The target was an anti-sigma factor antagonist.

Target sequence: MSVNTQVSADGQKLTISIKGRFDFAKHQAFRDSFGQVDNQRLNAIVVDLKEVTYLDSSALGMLLLLRDHAGGDDSDVRLVNSSSDVRKILAISNFDKLFDIS

Starting binder: SKKEEKILEKLQDFLFEAARLIQRVLRLPKGGKKERKALEKLKKELEELKKESEDEDIKELIQSVIDAVEFIIEFVKEMEAQ

All structures and outcomes described here were computed, and none was measured.

With A19→Q and R27→E in the binder, predicted affinity was lower than for the starting design, which remained the incumbent. In the binder's first helix, A19 had rested against target L60, while R27 had touched target L65 and formed a salt bridge with target D68. The mutant could not be placed reliably on the target. Glutamine may have crowded the alanine's site, and glutamate may have repelled target D68, but the two effects could not be separated.

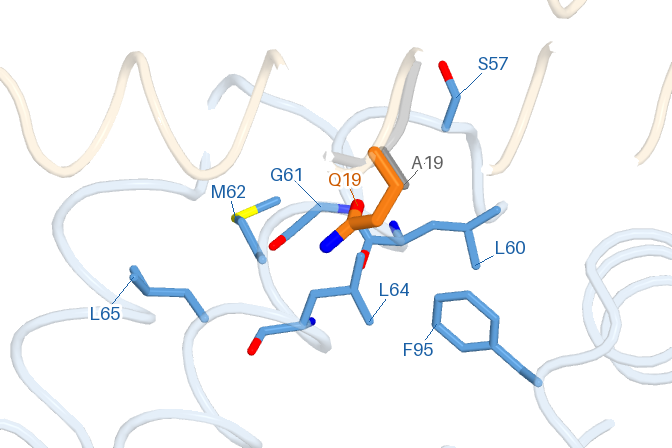
A19→Q laid onto the incumbent's pose, with the old side chain gray, the new one orange and target residues including L60, G61 and L64 blue. Dashes in these pictures mark polar contacts in a single prediction; the discussion ignores those that don't recur across predictions.

The binder carrying L8→F roughly matched the incumbent in predicted binding. L8, in the first helix, had made no consistent contact with the target, whereas the larger phenylalanine reached target I92. An added hydrophobic contact was thus not enough to improve the design, and the incumbent stayed.

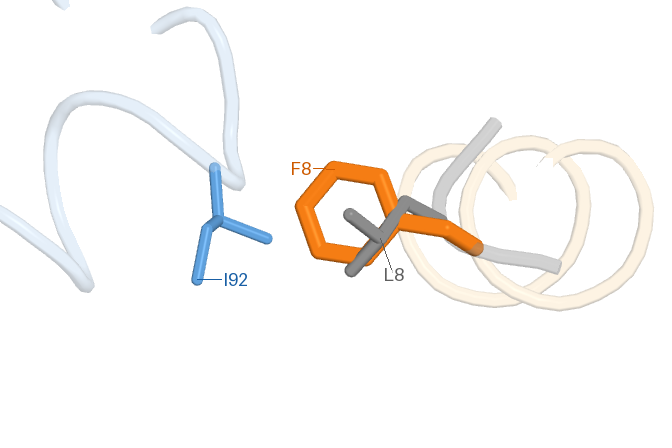
L8→F beside target I92.

With Q12→L, predicted binding went down. The first helix's Q12 had lain against target I92 and hydrogen-bonded to its backbone, and the mutant had no dependable bound arrangement. Leucine can offer a nonpolar surface to isoleucine but has no side-chain group for hydrogen bonding, so loss of that bond was a plausible cause.

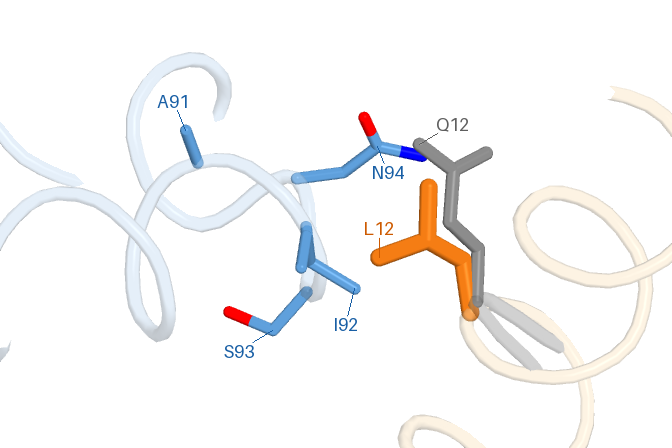
Q12→L laid onto the incumbent's pose, near target A91, I92, S93 and N94.

Once A68→H was in the sequence, expected affinity fell. A68, in the binder's third helix, had sat against target D56, a loop residue. With histidine there, the binder's position became uncertain, perhaps because the rigid ring fitted poorly where only a methyl group had been.

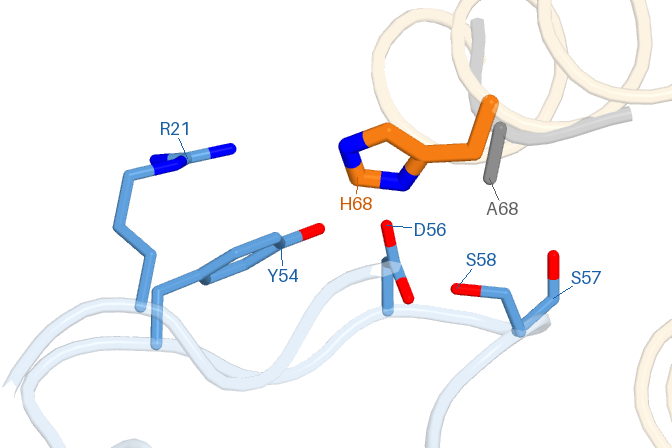
A68→H among target R21, Y54, D56, S57 and S58.

The mutant carrying Q12→F was predicted to bind less well than the incumbent. Phenylalanine removed the amide that had bonded to the backbone of target I92, and no convincing complex emerged. As with leucine, a hydrophobic side chain apparently could not make up for that polar interaction.

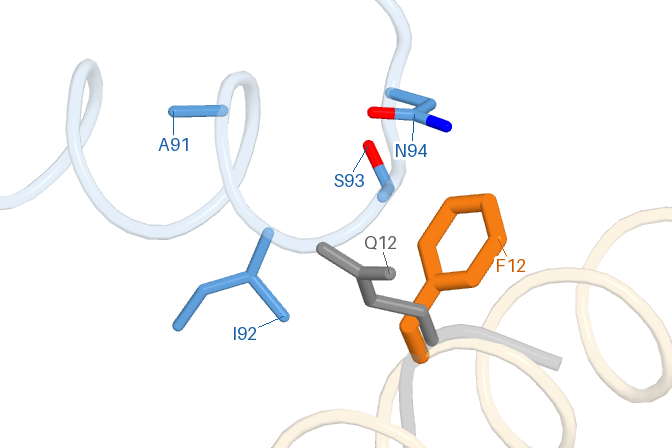
Q12→F near target A91, I92, S93 and N94.

Modelled binding dropped with A19→H. The small alanine against target L60 gave way to a bulky, polar ring, and the mutant found no well-defined place on the target. Alanine often sits where two helices approach closely, and a larger residue here may have held them apart.

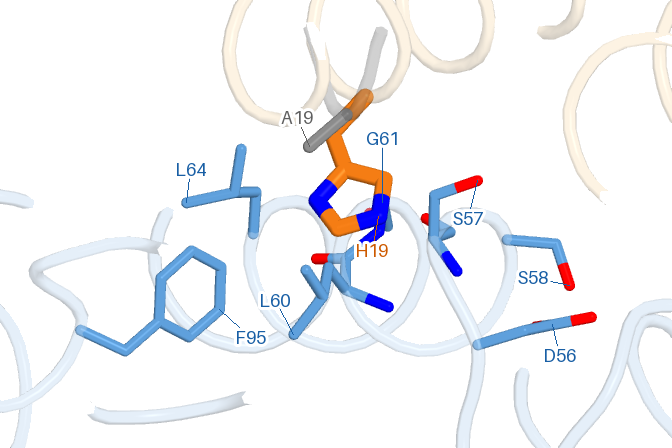
A19→H laid onto the incumbent's pose, with target residues including S57, L60, G61 and L64.

With A19→L in place, predicted affinity was lower. Leucine would seem a natural partner for target L60, the alanine's neighbor, yet this mutant also lacked a reliable binding mode. Since polar and nonpolar replacements both fared poorly, size was the likelier constraint at binder position 19.

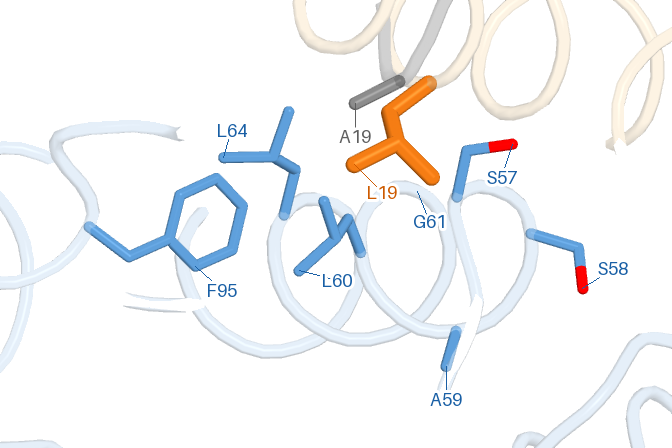
A19→L laid onto the incumbent's pose, with target residues including L60, G61, L64 and F95.

The binder with F75→E fell short of the incumbent in predicted binding. F75, in the third helix, had leaned on F24 in a target loop, and the glutamate mutant could not be positioned with confidence. Exchanging an aromatic ring for a carboxylate probably removed useful hydrophobic cover and put a charge beside a surface unable to stabilize it.

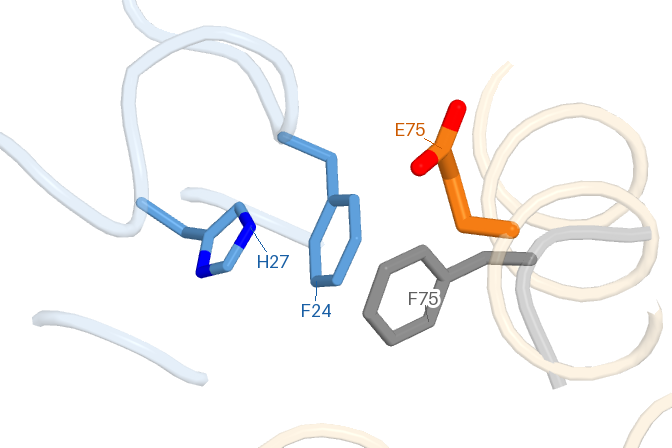
F75→E near target F24 and H27.

With Q12→Y and Q23→N together, computed binding went down. Binder Q12 had bonded to the backbone of target I92, while Q23, farther along the first helix, had touched target L64 and L65 and hydrogen-bonded to target D68. The mutant gave no trustworthy complex in which to examine new contacts. The earlier results at position 12 made tyrosine a suspect, although the shorter asparagine could also have contributed.

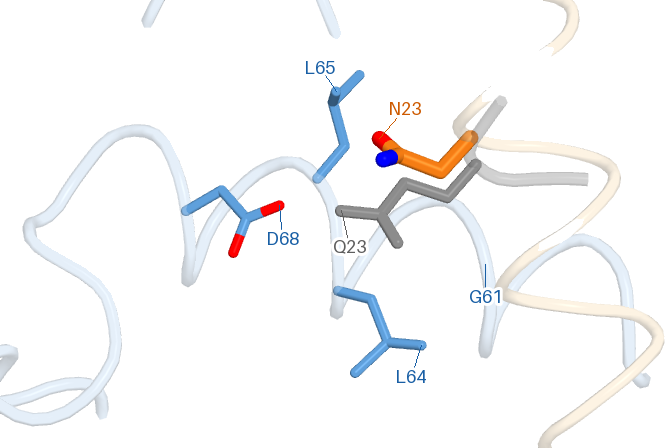
Q23→N laid onto the incumbent's pose, near target G61, L64, L65 and D68.

Once F71→Q was introduced, predicted affinity was higher, and this mutant became the incumbent. F71, in the third helix, had pressed against target F24, which the glutamine only grazed. The reduced contact did not itself explain the gain. Binder I72 and F75 also met target F24, so a ring at position 71 may have been dispensable, and a flexible polar side chain better suited to the edge of that patch.

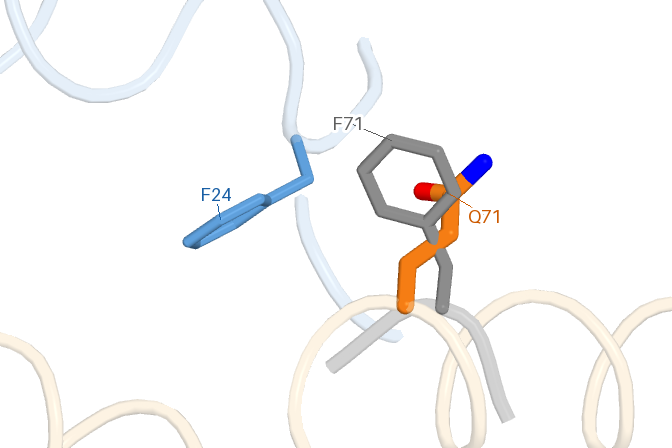
F71→Q beside target F24.

The mutant adding L8→F and Q23→A outperformed the incumbent in predicted binding, and both mutations were carried forward with Q71. Binder F8 reached target I92. In the incumbent, Q23 had touched target G61, L64 and L65 and hydrogen-bonded to target D68 and the backbone of L64; alanine kept only the contact with G61. Binder R20 also lost contact with target L64, as did binder A68 with target D56.

Glycine has no side chain, so a small residue opposite target G61 may have let the helices settle together more comfortably. L8→F alone had made little difference, which pointed toward Q23→A, but that test preceded F71→Q and the credit remained with the pair.

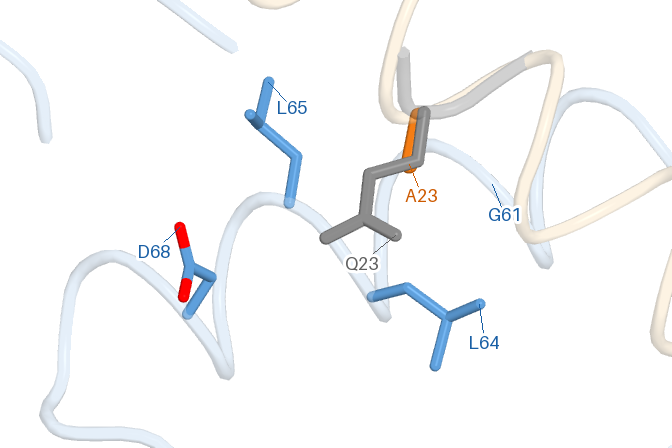
Q23→A near target G61, L64, L65 and D68.

Predicted binding declined with A23→N. Asparagine preserved the alanine's contact with target G61, added one with target L64 and hydrogen-bonded to target D68, so the contacts alone did not account for the result. A polar group must shed water to enter an interface, and the new bond may not have repaid that cost or the extra bulk.

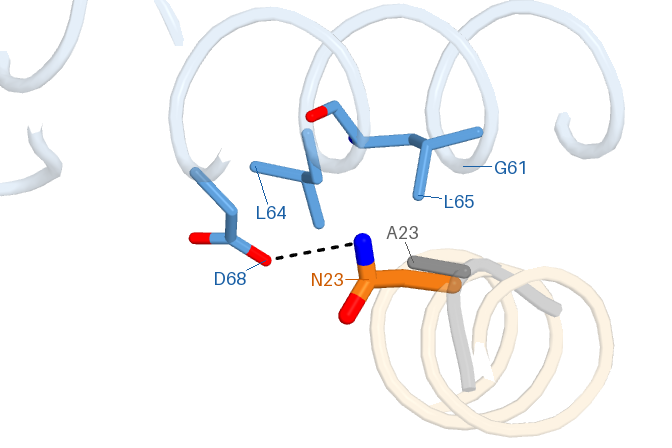
A23→N near target G61, L64, L65 and D68.

With L26→Y in the sequence, expected affinity was far lower. L26, in the first helix, had nestled among target F24, H27 and M62, with its backbone hydrogen-bonded to target R31. Tyrosine retained all of these and also touched target G61, so no missing contact explained the large loss. Its long, flat ring and hydroxyl may have suited this hollow less well than the compact, branched leucine.

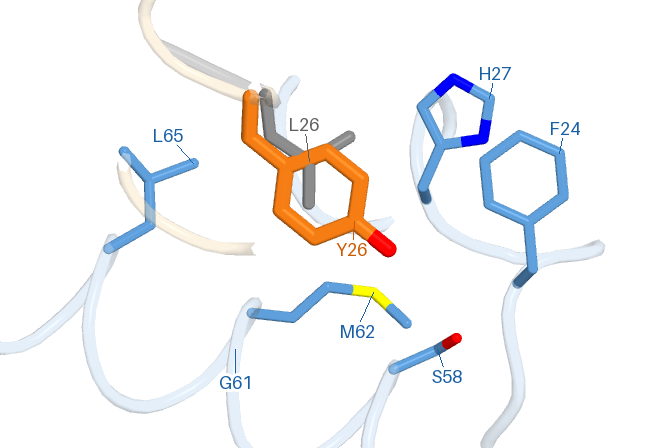
L26→Y among target residues including F24, H27, G61 and M62.

The binder carrying A23→E underperformed the incumbent in modelled binding. Where alanine had met only target G61, glutamate extended to target L64 and L65, and binder R20 regained its contact with target L64. However, the new carboxylate lay close to the negatively charged target D68. Repulsion probably contributed, though the loss with neutral asparagine suggested a broader preference for a small residue here.

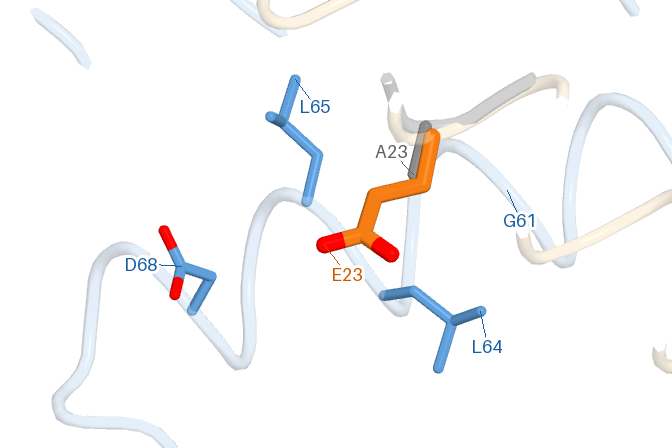
A23→E near target G61, L64, L65 and D68.

With F16→L and I72→K, predicted binding fell steeply. F16, in the first helix, had covered a hydrophobic patch formed by target L64, F95 and L98, and I72, in the third, had rested on target F24. No reliable placement was found for the mutant. Leucine may have underfilled the first site, and lysine may have brought an unwelcome charge to the second, but neither mutation was tested alone.

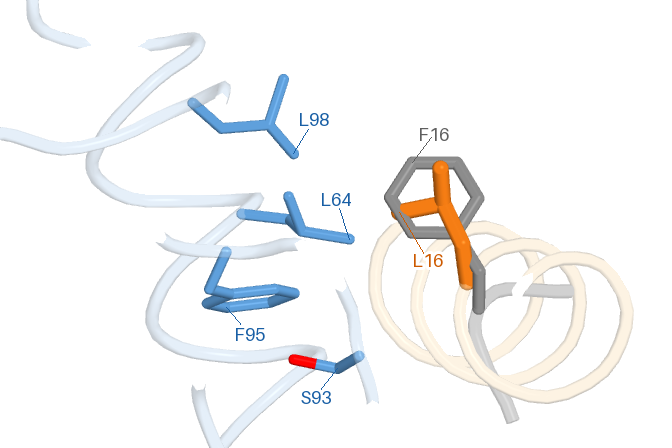
F16→L near target L64, S93, F95 and L98.

Once A68→D was in the binder, predicted affinity was far higher, and the mutant took over as incumbent. In the previous incumbent, the alanine had simply touched target S57. Aspartate lay against target D56 and S57 and hydrogen-bonded to both the backbone and the side chain of S57, while binder L26 gained a contact with target L65.

Target S57 sat at the start of a helix, where backbone NH groups often lack partners and welcome a short carboxylate. These bonds apparently outweighed the like charge on nearby target D56. Histidine, bulkier and without a carboxylate, presumably could not make the same arrangement.

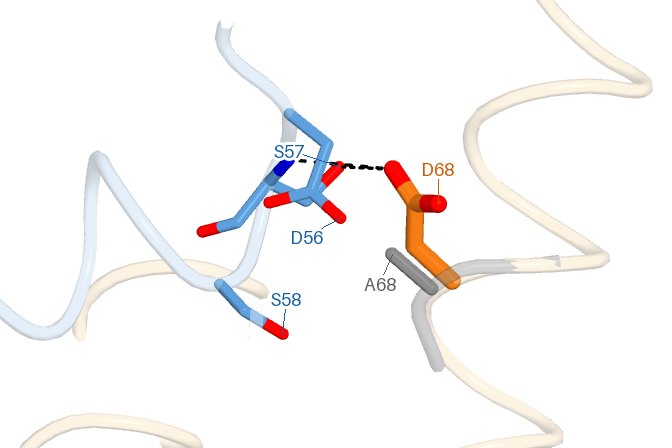
A68→D beside target D56, S57 and S58.

The mutant carrying Q12→L was predicted to bind far less well than this incumbent. Binder Q12 had still been touching target I92 and bonding to its backbone, and with leucine the bound arrangement was again uncertain. Gains elsewhere did not appear to have made this hydrogen bond expendable, and glutamine stayed.

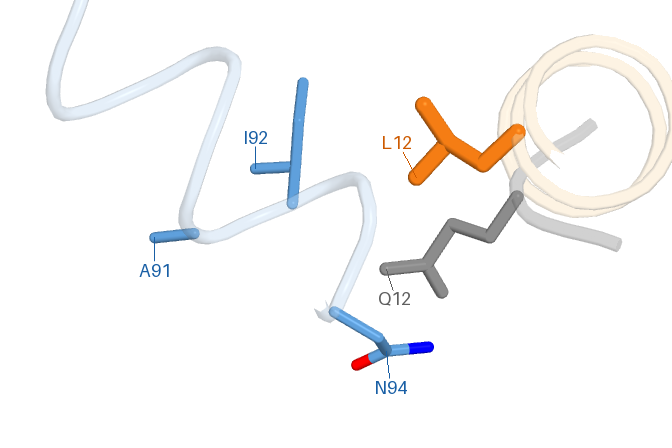
Q12→L near target A91, I92 and N94.

The best design overall combined L8→F, Q23→A, A68→D and F71→Q. Its interface was modelled with confidence, and its predicted binding was far better than that of the starting design.

Final binder: SKKEEKIFEKLQDFLFEAARLIARVLRLPKGGKKERKALEKLKKELEELKKESEDEDIKELIQSVIDDVEQIIEFVKEMEAQ

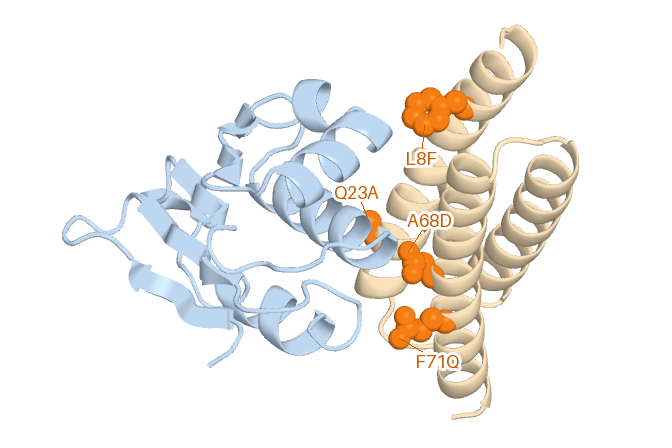
The whole final complex, with the target pale blue, the binder pale orange and the side chains that differ from the start as orange spheres.

For this target, the predictions favored a first helix that placed small side chains between larger hydrophobic ones. Binder A19 and A23 faced target L60 and G61, flanked by binder F16 on target L64, F95 and L98, and by binder L26 among target F24, H27, M62 and L65. From the third helix, I72 and F75 covered target F24, while position 71 did better as glutamine than as phenylalanine. The favored polar residues were those able to bond to the target's backbone: Q12 at target I92, and binder D68 at target S57.

Support for other positions was less direct. Binder F8 reached target I92 but was part of a gain only alongside A23. Binder F16, I72 and R27, the last forming a salt bridge with target D68, were changed only in double mutants, and binder L15, I22 and L61 made contacts but were never varied.

The predictions argued against enlarging binder positions 19 or 23, replacing Q12 with a hydrophobic residue, and placing tyrosine at 26, histidine at 68 or glutamate at 75. They favored a close fit and well-placed hydrogen bonds over simply touching more of the target.